Glucosamine-phosphate N-acetyltransferase: a notebook of binder mutations

A tryptophan is the most distinctive residue of this site, the only one among the target residues the binder meets. It lies in a helix of glucosamine-phosphate N-acetyltransferase from the yeast Dekkera bruxellensis, close to an exposed strand near the start of the chain. Every structure and every outcome below was computed, none was measured, and whether any of these designs really binds is unknown.

Target sequence: MTVSIKKIDKPTIFVAPLSNWLEIEDLLTRVINRAYDKPRYKYNIILTPRIKYGLAQDFVIEDINKAILAIWVVPSTGKNIKVEQGDDKDTVTRKLIENYPIGTLDLDNTLIETEITPLLTKESLKTLEGRILATVCLKSYANDKNGMEITGFTSFYPNLSSQLMLFARNYSLEHHNVQKLWVEVVQEHDLVPYYEKQGFTLLDSKLCVVNTKTHKSADQPLENGIEASQNFHVALMSMRTTKA

Starting binder, 93 residues: SDNKPIFINIIYLKDGEPYELDIEMNKAEARSLLQDFLEVALKSPKKDEEVISEVTDVLENFDEISVDDLQKKMQSWFRKQISVILEVLKRRS

Modelled complex:
């Protein structure tokens, strides 16, 4: 029997059930909120951070063993990308580009590992935050048993969003026989054209009425303590996983 | 054929770093490795009851499983329980 263990000097997408990531939930909360804070401060419509209580609660996930989180990670390879507490998304992107010039990271030079349990310690978490290029969560979608919803879709490195979406499309079809991907996005954040470029089609746009003095829904509760400054629309969009 | 080698290739994340595990073995060595894997898995605080049940069933009917099916199953089990197989390999070193 021959056994070899080698450290890899390549970017890697790690895919696991959400339950396997909860040991680093605080780090992932910072990463995801940092990405979502950019549109939040730009538009001043959604007043609360994306993650307030925890990944499962804020993503509205009932079964953390069936929801899937993928993270795209660069190896440490002697580079110390230190992310400070006050760093915004653009600062993290600049630090990544300084260490990985634009065009040197893509899906073609990225390894993919699925169905793993991450082996993480408190010491390793100090460096991991600056090495996360992108994230995506796939969860069950109540209105389509053959589909999954995309949430927590973040990117910190140029030109990776479309590649991560291609990965998510192929992975969901090949590993879970998923026929459609769904998104529900704030329309006023200019996200409809963004997802249309990814291959999504707009199906519906639902008005969320907000009491501007309480910042809460006038008609229906907003999810998990979300507060907003004005009425907004949630765009419902979908994309087939199969070749067009 | 039962004579062809079994190859396991797993990329795992440890302490925020990607590692590649490669194992090449014959069917007899795979049986021995699975017996050790099961022993460690039963004592693991994060044990996976489905993996344990499947490994037990394969070991009870080991002569009947093809090398190709065995490789596929071992690849899946070791991915799901990477800490267990790493502990087994550590004990053997």
């Amino acid at each position: 029997m021959t056994v070899s263990i080698k450290k890899i000097d390549k970017p890697t997408i790690f895919v696991a059930p959400l339950s396997n990531w909860l040991e680093i939930e605080d780090l992932l909360t910072r990463v995801i909120n940092r990405a979502y804070d950019k549109p939040r401060y730009k538009y001043n419509i959604i007043l609360t951070p994306r993650i307030k209580y925890g990944l499962a609660q804020d993503f509205v996930i009932e079964d953390i063993n069936k929801a899937i989180l993928a993270i795209w990670v660069v190896p440490s390879t002697g580079k110390n990308i230190k992310v400070e507490q006050g760093d915004d998304k653009d600062t993290v992107t600049r630090k990544l580009i300084e260490n990985y010039p634009i065009g040197t990271l893509d899906l073609d030079n990225t390894l993919i590992e699925t169905e793993i349990t991450p082996l993480l310690t408190k010491e390793s978490l100090k460096t991991l935050e600056g090495r996360i290029l992108a994230t995506v969560c796939l969860k069950s979608y109540a209105n389509d048993k053959n589909g999954m919803e995309i949430t927590g879709f973040t990117s910190f490195y140029p030109n990776l969003s479309s590649q991560l979406m291609l990965f998510a499309r192929n992975y969901s079809l090949e590993h879970h026989n998923v026929q459609k991907l769904w998104v529900e996005v704030v329309q006023e954040h200019d996200l409809v054209p963004y997802y249309e470029k990814q291959g999504f089609t707009l199906l519906d746009s639902k008005l969320c009425v907000v009491n501007t003095k309480t910042h809460k829904s006038a008609d229906q509760p907003l999810e998990n303590g979300i507060e907003a400054s004005q009425n907004f629309h949630v765009a419902l969009m979908s994309m087939r996983t199969t070749k067009a | 054929s039962d004579n062809k080698p079994i190859f396991i290739n797993i990329i795992y994340l440890k302490d925020g770093e990607p590692y590649e595990l490669d194992i090449e073995m014959n069917k007899a060595e795979a049986r021995s490795l699975l017996q050790d894997f099961l022993e460690v898995a039963l004592k693991s605080p994060k044990k996976d009851e489905e993996v344990i049940s499947e490994v037990t069933d394969v070991l009870e009917n080991f002569d009947e499983i093809s090398v190709d099916d065995l490789q596929k199953k071992m690849q899946s089990w070791f991915r799901k329980q990477i800490s267990v197989i790493l502990e087994v390999l550590k004990r053997r070193s």

The tryptophan is the target's Trp21, and the binder's Leu13 rested on it. Leu13 belonged to the binder's first strand, where Ile11 also covered the target's Ile8, Phe14 and Leu111. The second strand ran along the target's first: binder residues Pro18, Glu20, Asp22 and Glu24 paired backbone to backbone with target residues Ile8, Lys6, Ser4 and Thr2. Between the strands, Asp15 and Gly16 formed a turn near the target's Leu119, Thr121 and Arg131. Binder helices supplied Arg79, which met the target's Glu113, and Leu89, which sat on its Val3.

1. Once D15V and L21M were in the sequence, affinity was predicted to be much lower, so the parent sequence stayed as it was. Asp15, in the turn, had hydrogen-bonded to the target's Thr121 and touched Ser124; Leu21, on strand 2, had covered Ile5. The model settled on no reliable interface for the pair. Valine has no polar group to offer Thr121, which may have contributed, but the two mutations were not separated.

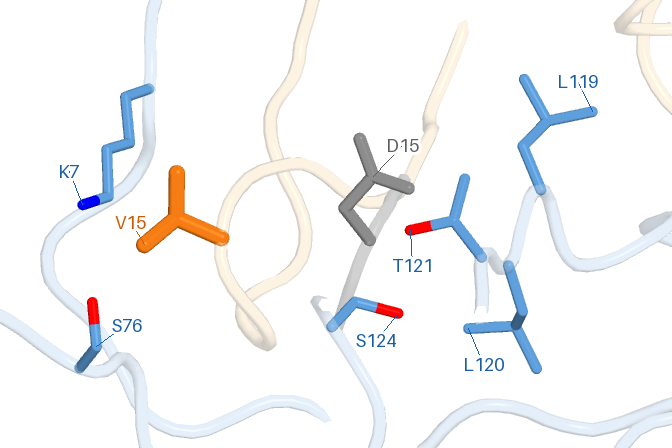
Close-up of D15V, laid onto the parent pose, near target residues Leu119, Thr121 and Ser124, with the old side chain gray, the new one orange and the target blue. Dashes in these pictures mark polar contacts in a single prediction; the text follows the consensus of the predictions, so the two can differ.

2. Record for R79N and L89T. Predicted outcome: loss of affinity. The parent sequence was kept. Arg79, on helix 3, had formed a salt bridge with the target's Glu113, while Leu89, on helix 4, had rested on Val3. Neither replacement had a dependable modelled contact. Asparagine carries no charge to answer Glu113, and threonine is less greasy than leucine; either change could have weakened the fit.

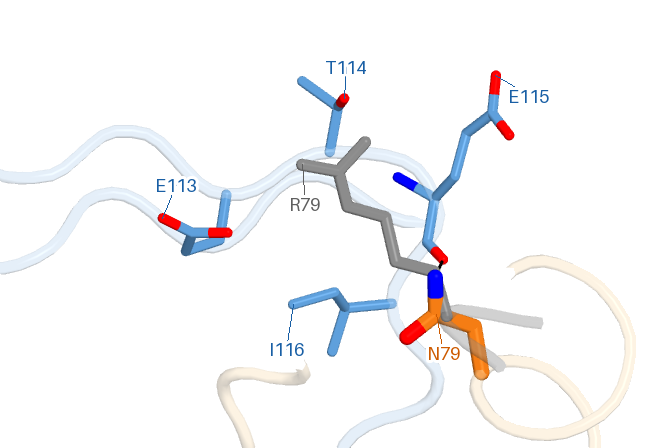
Close-up of R79N beside target residues Glu113, Thr114, Glu115 and Ile116.

3. T56I, when placed in the parent sequence, was predicted to shift binding to the target strongly in the unfavorable direction, and it was not carried forward. Thr56 sat on helix 2 with no steady contact to the target, and the variant's interface could not be modelled with confidence. The contacts do not explain this result.

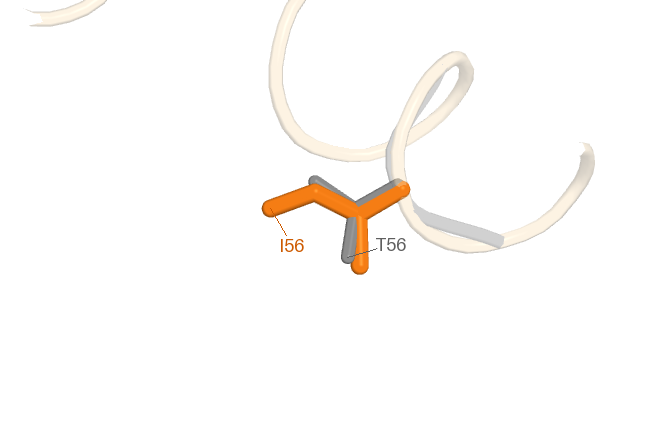
Close-up of T56I, laid onto the parent pose, with no target residue near enough to be drawn.

4. Once I10Y and L89R were in the sequence, affinity was predicted to be much lower, and the parent sequence was retained. Ile10, on strand 1, had made only marginal contact with the target's Glu113; Leu89 had covered Val3. The model offered no trustworthy placement for either new side chain. A charged arginine is a poor match for greasy Val3, a likely part of the loss, though I10Y may share it.

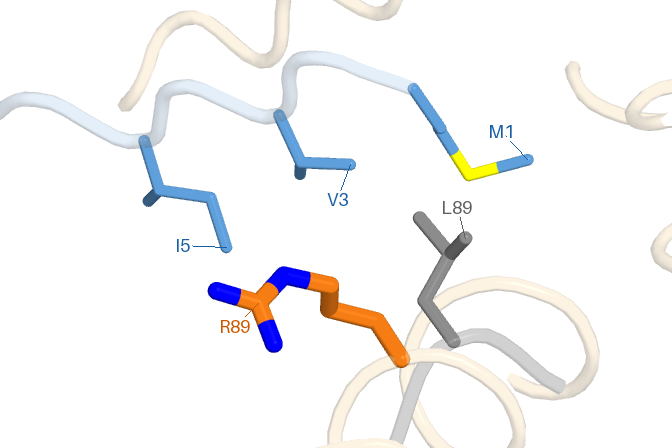
Close-up of L89R near target residues Met1, Val3 and Ile5.

5. Record for K14D and E17D. Predicted outcome: loss of affinity. The parent sequence did not change. Position 14, on strand 1, still touched the target's Leu119. Asp17, at the start of strand 2, kept the salt bridges to Lys7 and Arg131 and the contacts with Ser76 that Glu17 had made. What disappeared was the neighboring Asp15's hydrogen bond to Thr121, which may account for some of the drop.

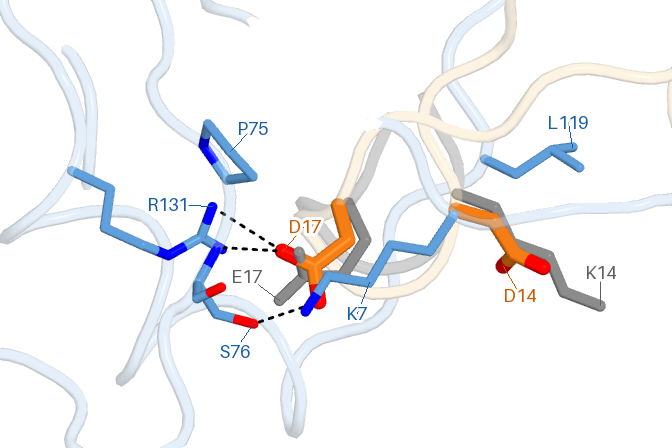
Close-up of K14D and E17D with target residues Lys7, Pro75, Ser76, Leu119 and Arg131.

6. E17L, when placed in the parent sequence, was predicted to shift binding to the target strongly in the unfavorable direction, so Glu17 remained. That glutamate had bridged two positive target residues, Lys7 and Arg131, and hydrogen-bonded to the backbone of Ser76. With leucine, no interface could be assigned with confidence. Leucine has no charge with which to answer Lys7 and Arg131, the probable cause.

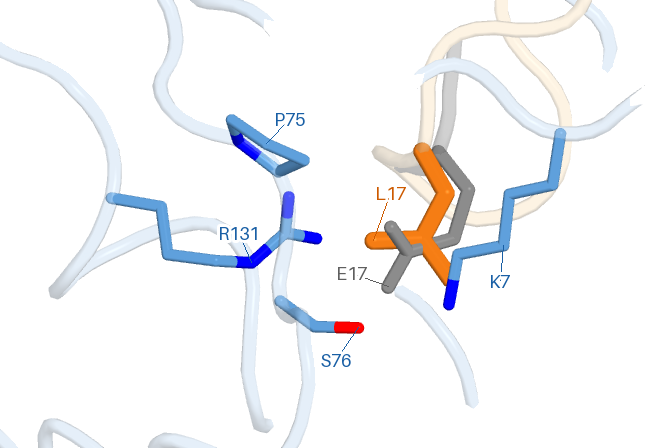
Close-up of E17L, laid onto the parent pose, near target residues Lys7, Pro75, Ser76 and Arg131.

7. Once L21D was in the sequence, affinity was predicted to be much lower, and the mutation was dropped. Leu21 had pressed against the target's Ile5 from the middle of strand 2; the variant's contacts could not be modelled reliably. An acid facing a greasy isoleucine gives up a favorable contact and gains no obvious partner, which probably explains the fall.

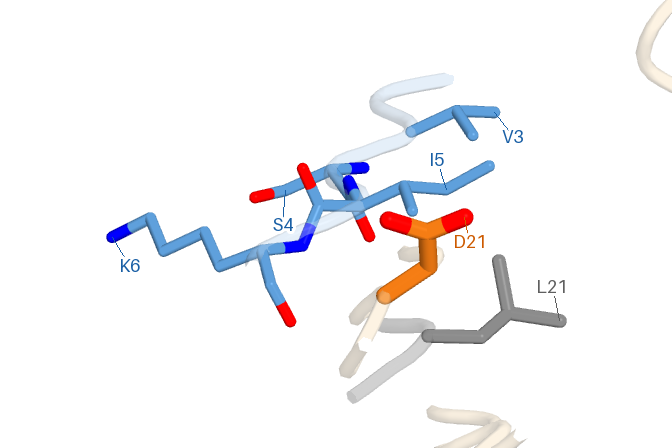
Close-up of L21D, laid onto the parent pose, near target residues Val3, Ser4, Ile5 and Lys6.

8. Record for D15T and E20N. Predicted outcome: large loss of affinity. The parent sequence stood. Asp15 had hydrogen-bonded to the target's Thr121, and Glu20, on strand 2, had paired through its backbone with Lys6 and touched Ile8. The computed complex was too uncertain to read. Both mutations removed a negative charge, which may matter beside a target rich in lysine here, but the pair does not show which one did the harm.

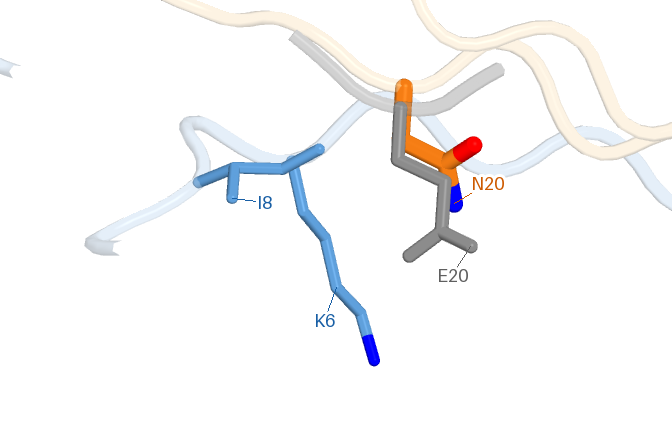
Close-up of E20N, laid onto the parent pose, beside target residues Lys6 and Ile8.

9. I10N and K14Y, when placed in the parent sequence, were predicted to shift binding to the target strongly in the unfavorable direction, and neither was kept. Ile10 had met Glu113 only at its margin, and Lys14 had lain against Leu119. No firm contacts emerged for the replacements. Asparagine is far more polar than isoleucine and could have disturbed strand 1, but a contribution from Tyr14 cannot be excluded.

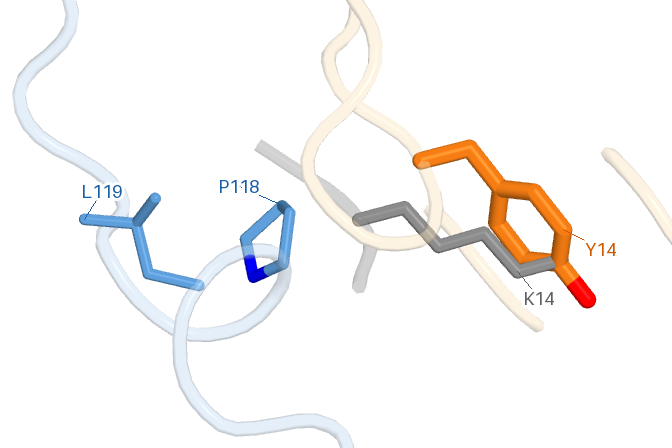
Close-up of K14Y near target residues Pro118 and Leu119.

10. Once G16Y was in the sequence, affinity was predicted to be much lower, and Gly16 was retained. This glycine, in the turn between the strands, had hydrogen-bonded through its backbone to the target's Arg131. The model found no convincing interface with tyrosine there. The likeliest reason is size: glycine has no side chain, and a large ring had to go where none had been.

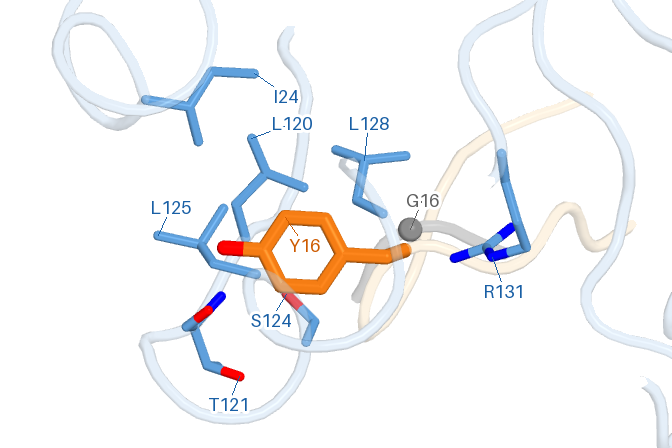
Close-up of G16Y, laid onto the parent pose, near target residues Leu120, Thr121, Ser124, Leu128 and Arg131.

11. Record for E29P and R92Q. Predicted outcome: large loss of affinity. The parent sequence was unchanged. Glu29, on helix 1, had hydrogen-bonded to the backbone of the target's Met1, and Arg92, on helix 4, had touched the same residue. Neither contact could be placed with confidence afterward. Proline cannot make the side-chain hydrogen bond that glutamate made, a plausible factor, with the share of R92Q left open.

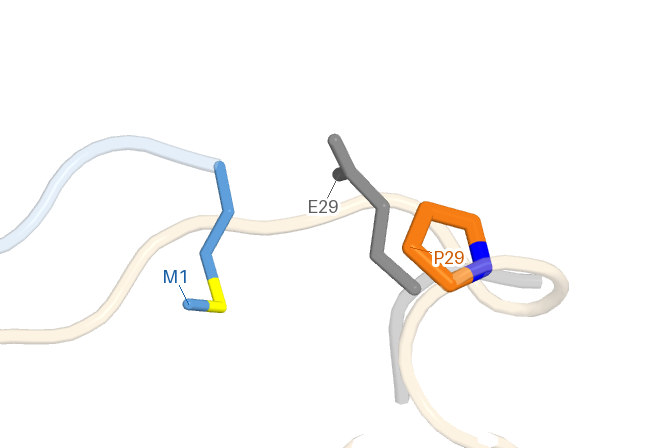
Close-up of E29P, laid onto the parent pose, beside the target's Met1.

12. K14Q and S83G, when placed in the parent sequence, were predicted to shift binding to the target favorably, and both became part of the parent sequence. Gln14 rested on the target's Leu119 just as Lys14 had, and position 83, on helix 4, stayed at the edge of the same leucine. The one new contact was Tyr19 against Ile5. So small a change in contacts hardly explains the gain, and the credit cannot be divided between the two mutations.

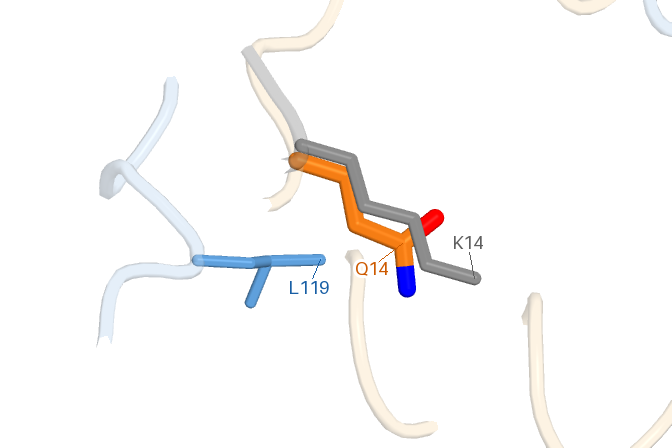
Close-up of K14Q against the target's Leu119.

13. Once E24L and G83L were in the sequence, affinity was predicted to be much lower, so Glu24 and the newly acquired Gly83 stayed. Glu24, near the end of strand 2, had paired with the target's Thr2 through its backbone, which leucine also possesses; Gly83 had only skirted Leu119. The variant gave no dependable interface. Leucine's bulk at 83 may have been hard to accommodate, but the contacts do not settle it.

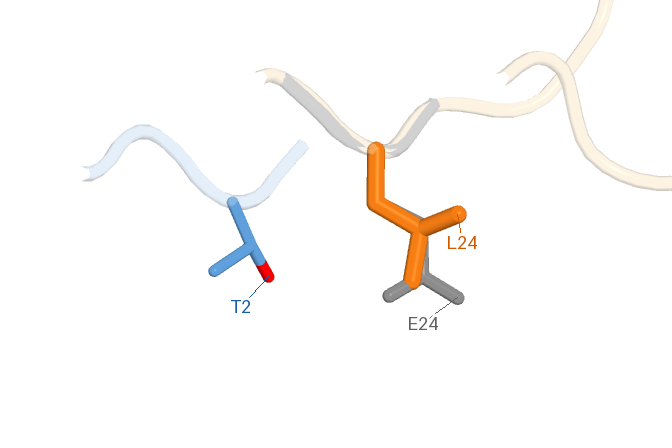
Close-up of E24L, laid onto the parent pose, beside the target's Thr2.

14. Record for L21N. Predicted outcome: large loss of affinity. The parent sequence kept Leu21, which covered the target's Ile5. With asparagine, the modelled contacts were again too uncertain to trust. Asparagine is uncharged, so the result, read with L21D, suggests that polarity itself is unwelcome against Ile5.

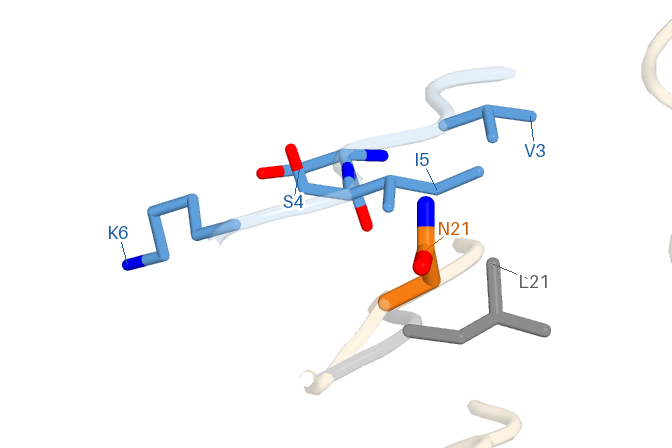
Close-up of L21N, laid onto the parent pose, near target residues Val3, Ser4, Ile5 and Lys6.

15. R79K, when placed in the parent sequence, was predicted to shift binding to the target strongly in the favorable direction, and it was carried forward. Arg79 had held a salt bridge with the target's Glu113. Lys79 kept that bridge, touched Glu115 and Ile116, hydrogen-bonded to the backbone of Thr114 and paired backbone to backbone with Thr117. Both side chains are positive, so charge alone cannot explain the gain; lysine's slimmer end may simply fit more closely.

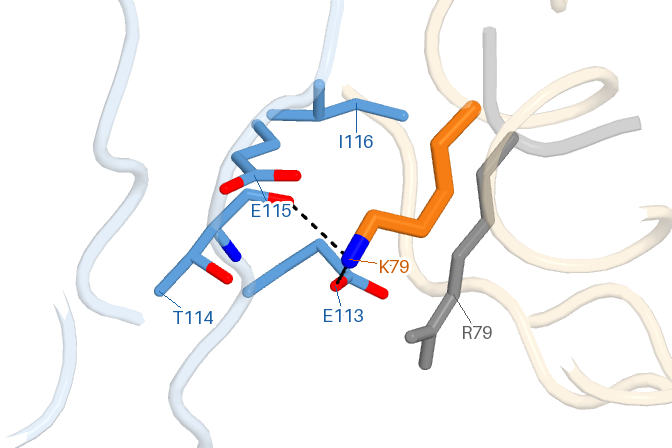
Close-up of R79K with target residues Glu113, Thr114, Glu115 and Ile116.

16. Once I11Y and L13W were in the sequence, affinity was predicted to be much lower, and the parent sequence was kept. Tyr11 lost Ile11's contact with the target's Phe14 and its backbone hydrogen bond to Glu113. Trp13 reached Ile71, Val73 and Leu128 but gave up Trp21, Pro118 and the backbone pairing with Leu119. Lys79 also lost its bridge to Glu113. Two larger aromatic side chains probably crowded strand 1 out of its place.

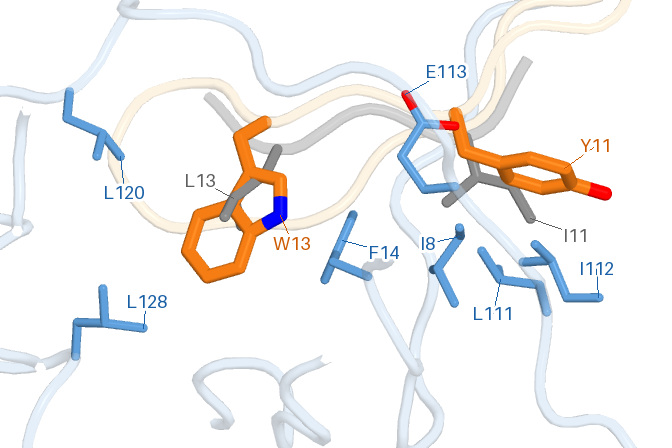
Close-up of I11Y and L13W near target residues Ile8, Phe14, Leu111, Glu113, Leu120 and Leu128.

17. Record for Q14L and K79R. Predicted outcome: large loss of affinity. The parent sequence remained. Leu14 still lay on the target's Leu119. Arg79 kept the salt bridge with Glu113 and touched Glu115, but the contact with Ile116, the hydrogen bond to Thr114 and the backbone pairing with Thr117 were gone. Those losses mirror the gains seen with R79K and probably matter here, although Q14L may have added to the fall.

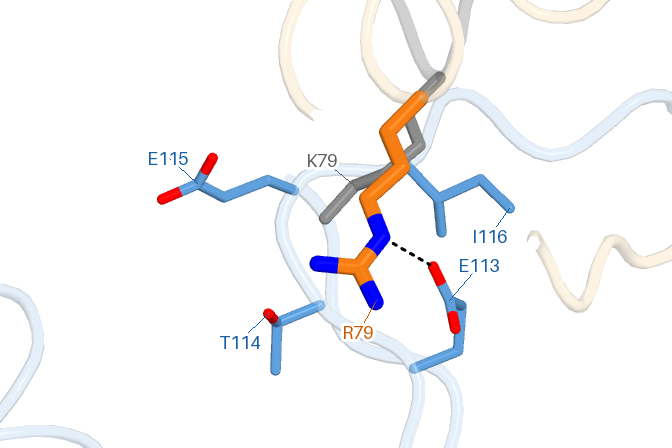
Close-up of K79R with target residues Glu113, Thr114, Glu115 and Ile116.

The best design overall was the sequence reached at step 15, which carries K14Q, R79K and S83G and was predicted to bind far better than the starting one.

Final binder: SDNKPIFINIIYLQDGEPYELDIEMNKAEARSLLQDFLEVALKSPKKDEEVISEVTDVLENFDEISVDDLQKKMQSWFKKQIGVILEVLKRRS

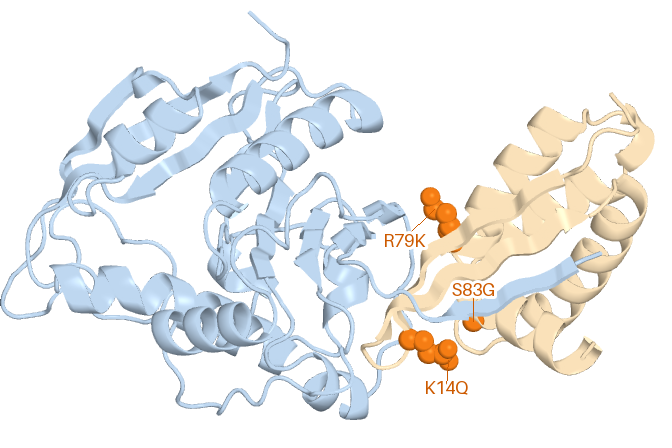
The whole final complex, with the target pale blue, the binder pale orange and the side chains that differ from the start shown as orange spheres.

What this target wants from a binder, as far as the predictions go, is a strand laid along its own first strand, with backbone pairing from Pro18 to Glu24. Within that strand they favor a greasy residue at 21 to cover Ile5: aspartate and asparagine each failed alone. They favor an acid at 17 for Lys7 and Arg131; leucine failed alone, while aspartate kept the bridges but was tested only in a losing pair. In the turn, glycine is favored at 16 over bulky tyrosine. Aspartate looks preferable at 15, though valine and threonine were both tried with partners.

At 79 the predictions favor lysine, which outdid arginine when tested alone and answers Glu113 while reaching its neighbors. Ile11 and Leu13 suit the greasy patch around Phe14 and Trp21, and enlarging both at once is best avoided. Leu89 seems to suit Val3, since threonine and arginine appeared only in losing pairs. Glutamine at 14 and glycine at 83 are favored together, their separate worth unknown. Finally, T56I is a caution that a position far from the target can still matter, for reasons the contacts do not show.